The target is an HTH marR-type domain-containing protein from Spirochaetaceae.

Target sequence: MKDIAEGRFGLYISVINRAAQSFFYHRLKGLGIGPGQQAYLLSLMPGETIVQEELAKRLRVDRGNVTRAVQALESAGFISRSRSHTDRRAWNITLTEQGIRTRGVVETIARQWIEKLRNPLSDQEWNTLEQTLQTIAESLDGTQEEYHD

Starting minibinder sequence: DEEEEEEEVRAIVRSYLRWLRERLRFGITLEEAERVYRSAKRYFKKHFGDSEAVKDFYREMREIIKEVRRRAAAQ

This is the structural model for those sequences.
């Protein structure tokens, strides 16, 4: 394992992350969507009603982050929430009409970002990268599922 | 106008199919796939009726569900 101590992996992750943050900030700020909230809209589909816990599972984020994002999206008029009749502690989440339209705009922006990343790569390179990142991310999810009380 | 409405329907259909195909690549359960399919059918029937874009969506959804069932049966 040569040169692991001088690896540029952390640098490239930071560069890509900062570029993503800037890209979405400049394109989402006129839509009333806060940082990181685009992922929540993209994870919901028109006509779908799911419990808030399922949304957390889809996005692989903790309960506190989901609660804050859902509250912000509800306040902005993009989703509606109601208490589940079968479990009073659960929230049912559905996209509003405004949420569906805004989701469409967000999806276009997200695809433009992905196209920017894919542009210097072949299809095979992109697919291999995506599968490799999935393997790494799944390994980290096991660590993140520990309780934090 | 009608052309703009039809283009909006096709855009939503494409978005829905892309979302589902991505989920299929990353592992969707049969239960979740069927739930999503039922939700999609209710939404499209309520808002768009039986346009050609919606019929194409149903055809593609059925193919996705068949694939999910094959994977579930292999387990």
């Amino acid at each position: 394992m040569k040169d692991i101590a001088e690896g540029r992996f952390g640098l490239y992750i930071s560069v890509i992350n900062r570029a993503a943050q800037s890209f979405f900030y400049h394109r989402l700020k006129g839509l009333g969507i806060g940082p990181g909230q685009q992922a929540y809209l993209l994870s919901l589909m028109p006509g779908e009603t799911i419990v808030q816990e399922e949304l957390a599972k889809r996005l692989r984020v903790d309960r506190g982050n989901v609660t804050r994002a859902v509250q912000a999206l509800e306040s902005a008029g993009f989703i509606s929430r109601s208490r589940s009749h079968t479990d009073r502690r659960a929230w049912n989440i559905t996209l509003t009409e405004q949420g569906i339209r805004t989701r469409g705009v967000v999806e276009t922006i997200a695809r433009q970002w992905i196209e920017k990343l894919r542009n210097p790569l072949s299809d095979q390179e992109w697919n291999t990268l995506e599968q490799t990142l999935q393997t790494i991310a799944e390994s980290l999810d096991g660590t993140q599922e520990e309780y934090h009380d | 106008d009608e052309e703009e409405e039809e283009e909006e329907v096709r855009a939503i259909v494409r978005s829905y199919l892309r979302w589902l195909r991505e989920r299929l690549r990353f592992g969707i359960t049969l239960e979740e796939a069927e739930r999503v399919y039922r939700s999609a059918k209710r939404y499209f029937k309520k808002h768009f009726g039986d346009s050609e874009a919606v019929k194409d969506f149903y055809r593609e959804m059925r193919e996705i569900i068949k694939e999910v069932r094959r994977r579930a049966a292999a387990q």

All structures and binding effects described here are predicted by computation, not measured in the laboratory.

Round 1 tests E32I in helix 2 of the binder, and the variant seems, by prediction, to bind far less strongly than the starting design. E32 forms a salt bridge with target R58 while lying near the like-charged target E54. With isoleucine there, the binder cannot be placed reliably on the target, which suggests that the salt bridge outweighs any repulsion. The starting sequence remains the working design.

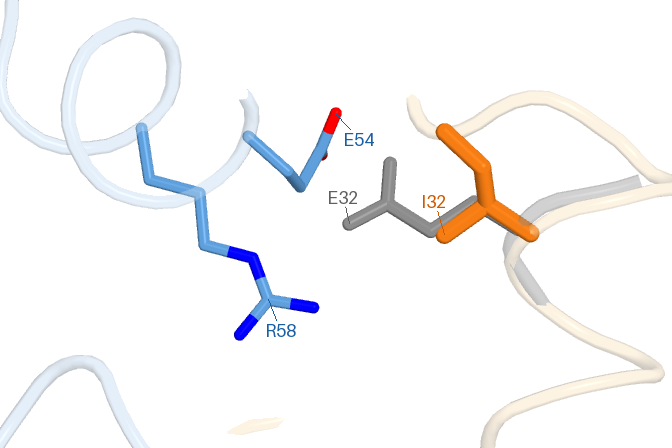
Binder mutation E32I laid onto the earlier design's pose, with the old side chain in gray, the new one in orange, and target E54 and R58 in blue. Here and below, any dashes link polar atoms that lie close in one sampled model; some don't hold up in repeat predictions, and the text doesn't count them.

Round 2 introduces R18Y in helix 1, and the bottom line is much poorer predicted binding. Binder R18 makes a salt bridge with target E107 and rests against target R111 despite their shared charge. The tyrosine variant has no well-defined binding mode, plausibly because a neutral ring cannot replace the ion pair.

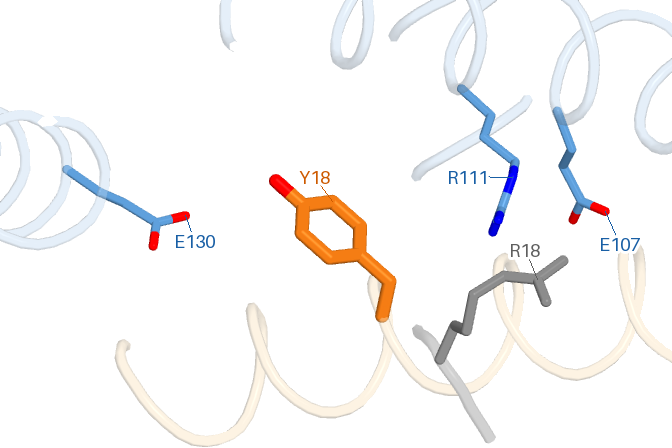
Binder mutation R18Y with target E107, R111 and E130.

With E32K, in round 3, the binder likely ranks far below the working design in predicted affinity. Lysine puts a positive charge where glutamate paired with target R58, and the modelled complex becomes uncertain. Although lysine could in principle pair with target E54, both mutations at this position point to R58 as the partner that matters.

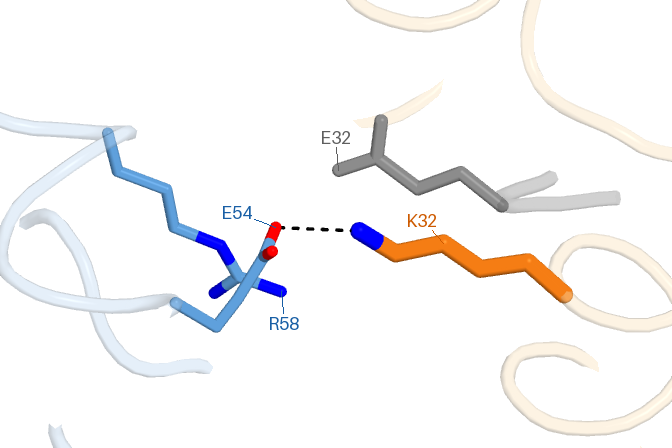
Binder mutation E32K with target E54 and R58.

In round 4, the E8N variant appears in the model to bind about as strongly as the working design. E8, in binder helix 1, only grazes target R101, and asparagine makes no lasting contact. The charge at this peripheral position seems to contribute little, and the mutation is not kept.

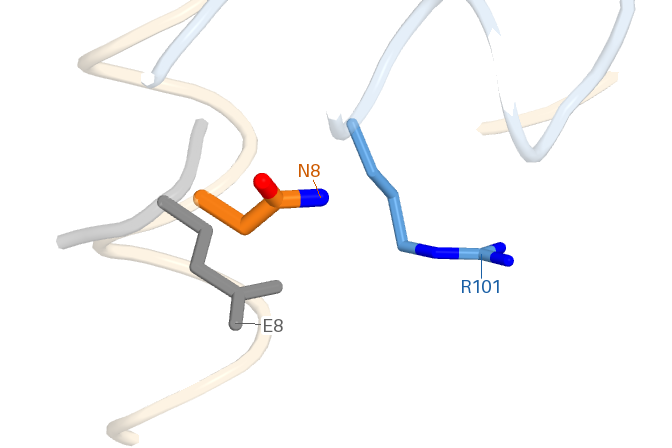
Binder mutation E8N with target R101.

The verdict on V36K, in round 5, is much weaker computed binding. V36, in binder helix 2, lies just within reach of target E48 and R58, whereas the lysine variant has no dependable placement. A long, positive side chain may crowd this spot or repel R58.

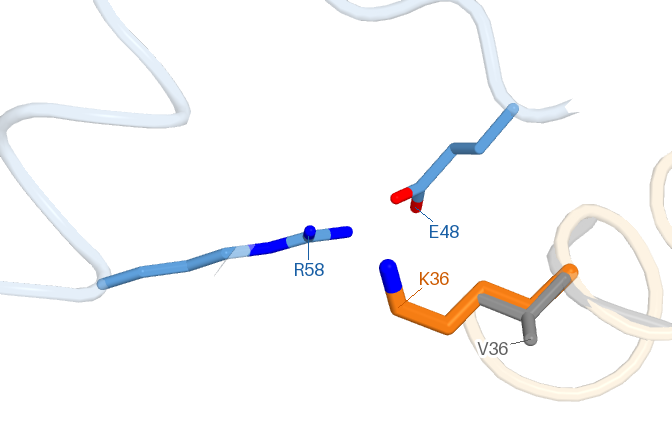
Binder mutation V36K laid onto the earlier design's pose, with target E48 and R58.

With R23L, in round 6, the binder is expected to rank below the working design. R23, in binder helix 1, sits near target R58, so leucine removes an apparent repulsion. Yet the variant's position on the target becomes unclear, and the original contacts do not explain why.

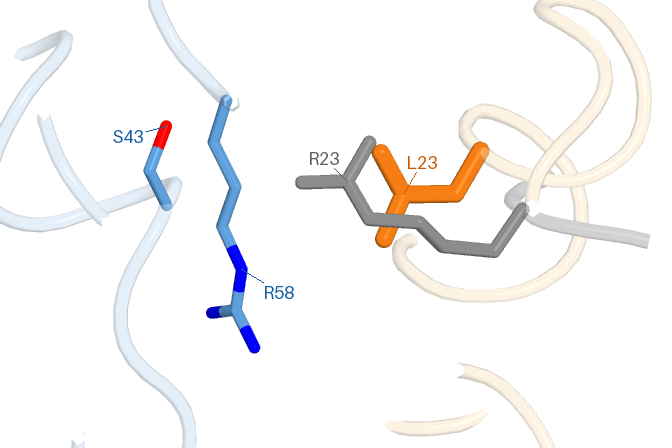
Binder mutation R23L with target S43 and R58.

Round 7 tests F26Y, which seems to match the working design in predicted binding strength. F26, in binder helix 1, lies against target E130 and Q134, and tyrosine retains the Q134 contact. The site appears to accept either aromatic ring with no gain from the hydroxyl, so phenylalanine stays.

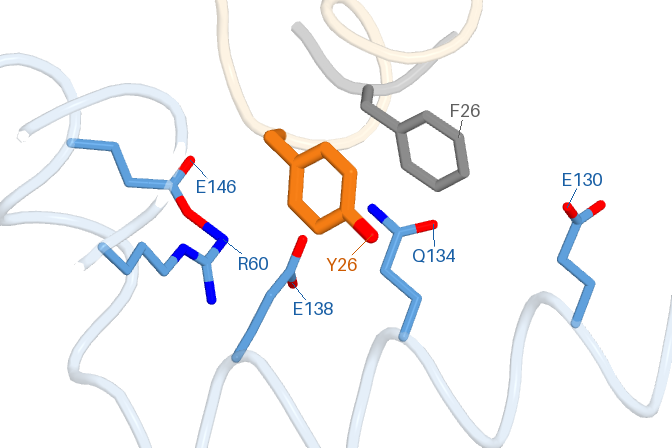
Binder mutation F26Y with target R60, E130, Q134, E138 and E146.

For R35L, in round 8, the net result is poorer predicted binding. R35, in binder helix 2, is another arginine near target R58, and replacing it also leaves the docking uncertain. The contacts offer no clear cause, but as in round 6, neighbouring like charges prove a poor guide to which residue can be spared.

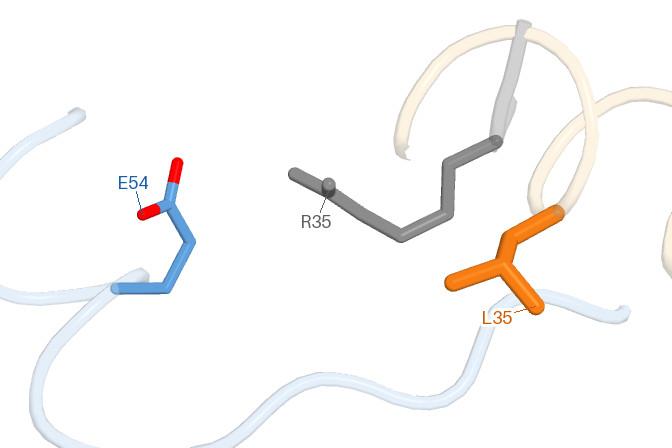
Binder mutation R35L with target E54.

With Y16F, in round 9, the design likely falls below the working design in computed affinity. Y16, in binder helix 1, rests on M45 and P46 in a target loop. Phenylalanine keeps the ring and drops only the hydroxyl, yet no reliable complex emerges. No hydrogen bond from that hydroxyl to the target is seen, so the loss is unexplained.

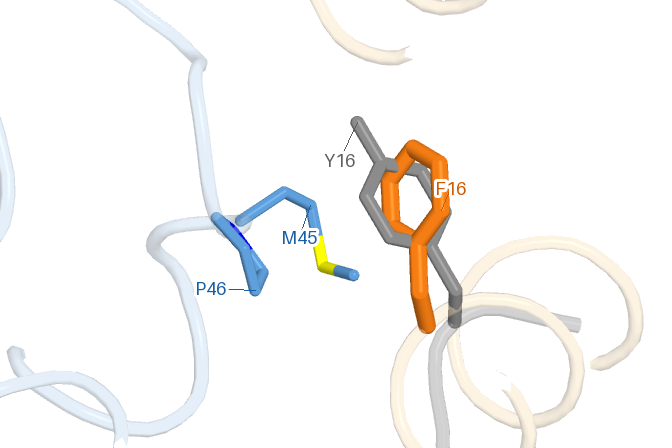
Binder mutation Y16F with target M45 and P46.

The V36L variant of round 10 appears, in the prediction, to bind less strongly than the working design. Valine's glancing contacts with target E48 and R58 give way to an ill-defined binding mode. Leucine and lysine are both longer than valine, which suggests limited room, with charge perhaps adding to the larger penalty for lysine.

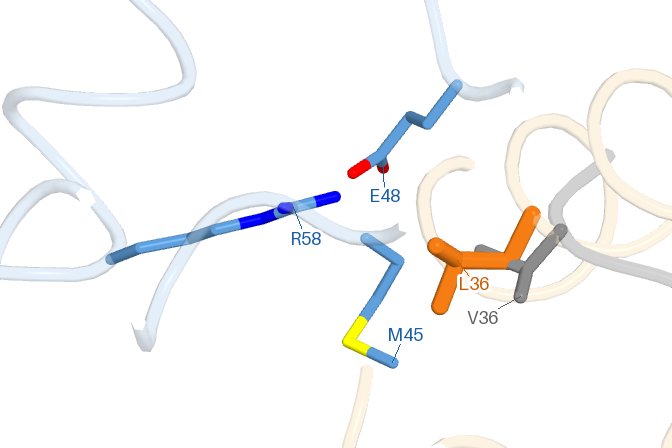
Binder mutation V36L with target M45, E48 and R58.

Round 11 introduces Y16A, and the bottom line is greatly improved predicted binding. Alanine still contacts target M45 and P46, and the interface adjusts around it. Binder I12 now meets target I100, binder L20 reaches target M45, and binder W19, which began with a hydrogen bond to the backbone of target L42, forms one to the backbone of target S43. Binder E32 and R35 are no longer close to the like charges of target E54 and R58, respectively, while binder F26 loses touch with target E130.

A reasonable inference is that a ring at binder position 16, whether tyrosine or phenylalanine, holds helix 1 away from the target loop, and a methyl group lets its neighbours settle in. The Y16A variant becomes the working design.

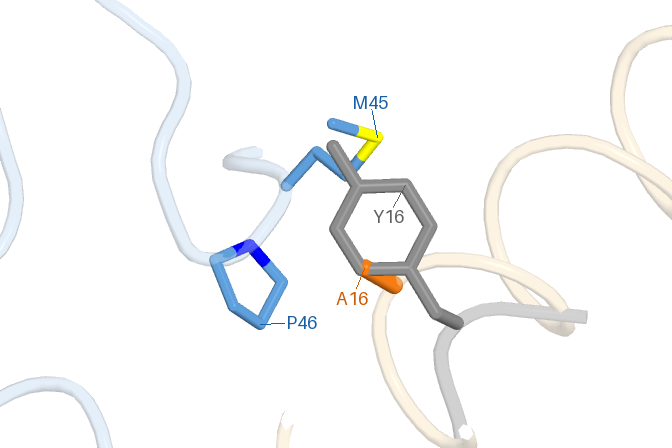
Binder mutation Y16A with target M45 and P46.

With A11L, in round 12, the binder is predicted to rank alongside the new working design. Neither alanine nor leucine at this helix 1 position touches the target consistently, so the added hydrophobic surface probably goes unused. The mutation is not carried forward.

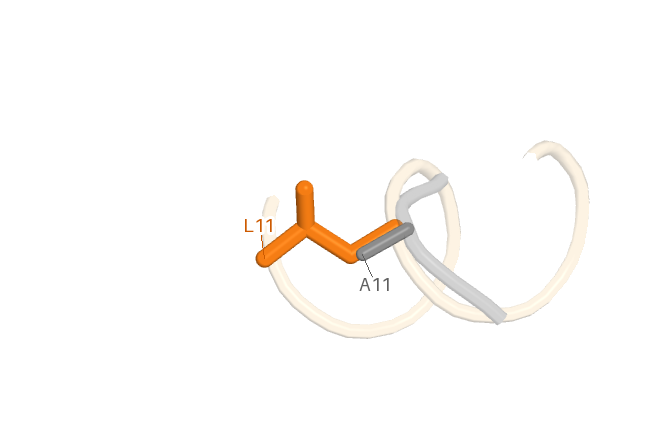
Binder mutation A11L, with no target residue close enough to be drawn.

In round 13, the F44M variant seems to bind less strongly in the model than the working design. F44, in binder helix 2, sits against target P46, which methionine only brushes. Aromatic rings stack well on proline, and a flexible chain may be a poor substitute. Binder W19 regains its hydrogen bond to the backbone of target L42 and binder F26 returns to target E130, but these apparently do not compensate.

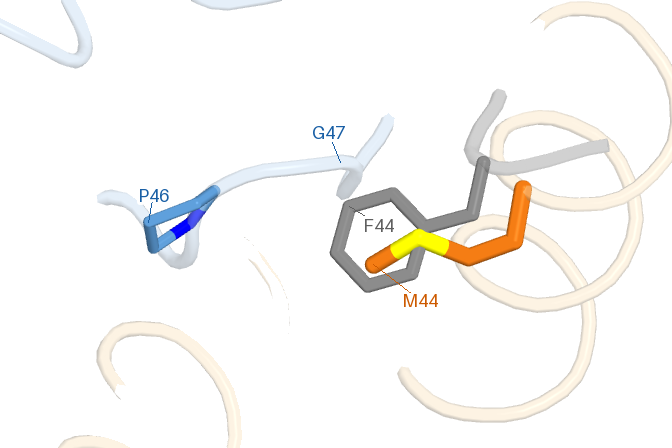
Binder mutation F44M with target P46 and G47.

The outcome for W19Y, in round 14, is far poorer predicted binding. W19, in binder helix 1, hydrogen-bonds to the backbone of target S43 and nestles against target S43, M45 and R58. Tyrosine preserves the S43 and M45 interactions but exchanges packing against R58 for a hydrogen bond. Binder F26 also gains contact with target E130 and, through its backbone, a hydrogen bond to target Q134. These contacts alone hardly account for so large a drop, though the broader indole may fill the site better than a phenol.

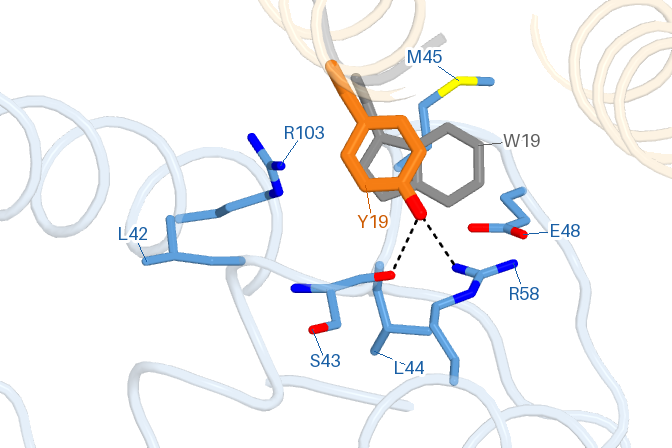
Binder mutation W19Y with target L42, S43, L44, M45, E48, R58 and R103.

With R18M, in round 15, the binder likely ranks far beneath the working design in modelled affinity. Methionine keeps much of arginine's length and avoids the like charge of target R111, but it gives up the salt bridge to target E107, and the binder no longer docks convincingly. Together with R18Y, this suggests that the position needs its positive charge.

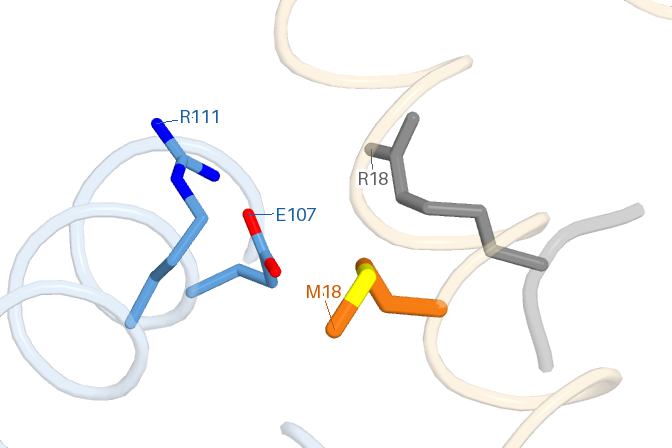
Binder mutation R18M with target E107 and R111.

Round 16 tests L20V, and the variant seems, by prediction, to bind more strongly than the working design. L20, in binder helix 1, presses against target M45, whereas the shorter valine only skims it. Elsewhere, binder F44 gains contact with target G47 and binder F26 recovers target E130, although the latter also happens in variants that fare worse. Less bulk beside M45 may let the binder sit better on the loop. L20V is kept.

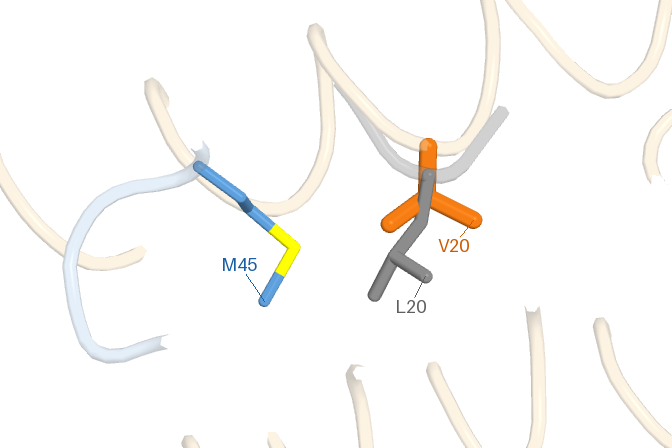
Binder mutation L20V with target M45.

The best design overall carries Y16A and L20V. It is predicted to bind far better than the starting design, and its interface is modelled with confidence.

Final sequence: DEEEEEEEVRAIVRSALRWVRERLRFGITLEEAERVYRSAKRYFKKHFGDSEAVKDFYREMREIIKEVRRRAAAQ

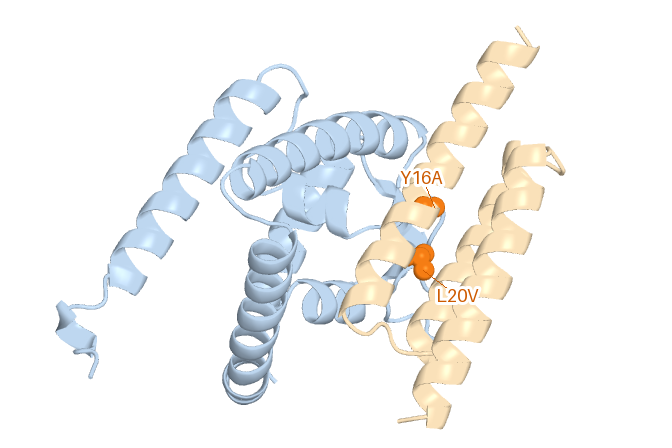
The whole final complex, with the target in pale blue, the binder in pale orange, and the side chains changed by Y16A and L20V as orange spheres.

The predictions favor a binder that fits closely around the target loop from M45 to T49. Small side chains do best facing target M45: alanine at binder position 16 and valine at 20 and 36. Large aromatics surround them, with binder W19 against target S43, M45 and R58, and binder F44 against target P46 and G47. Binder I12, S39, A40 and Y43 extend this surface along the loop and onto target T94 and I100, although no mutation tests them.

Around this patch, the predictions favor arginine at binder position 18 for target E107 and glutamate at binder position 32 for target R58. Binder position 26 accepts phenylalanine or tyrosine against target Q134. The hydrogen bonds from binder S15 to target R103 and E107, and the salt bridge from binder R25 to target E130, are present in both the starting and final designs but remain untested.

The changes to avoid, by these predictions, are removing the salt bridges of binder R18 or E32, placing bulky residues at 16, 20 or 36, shrinking W19 to tyrosine, and trading the F44 ring for methionine. Replacing binder R23 or R35 with leucine is also disfavored despite their apparent clash with target R58, while the mutations at peripheral binder positions 8 and 11 make little predicted difference.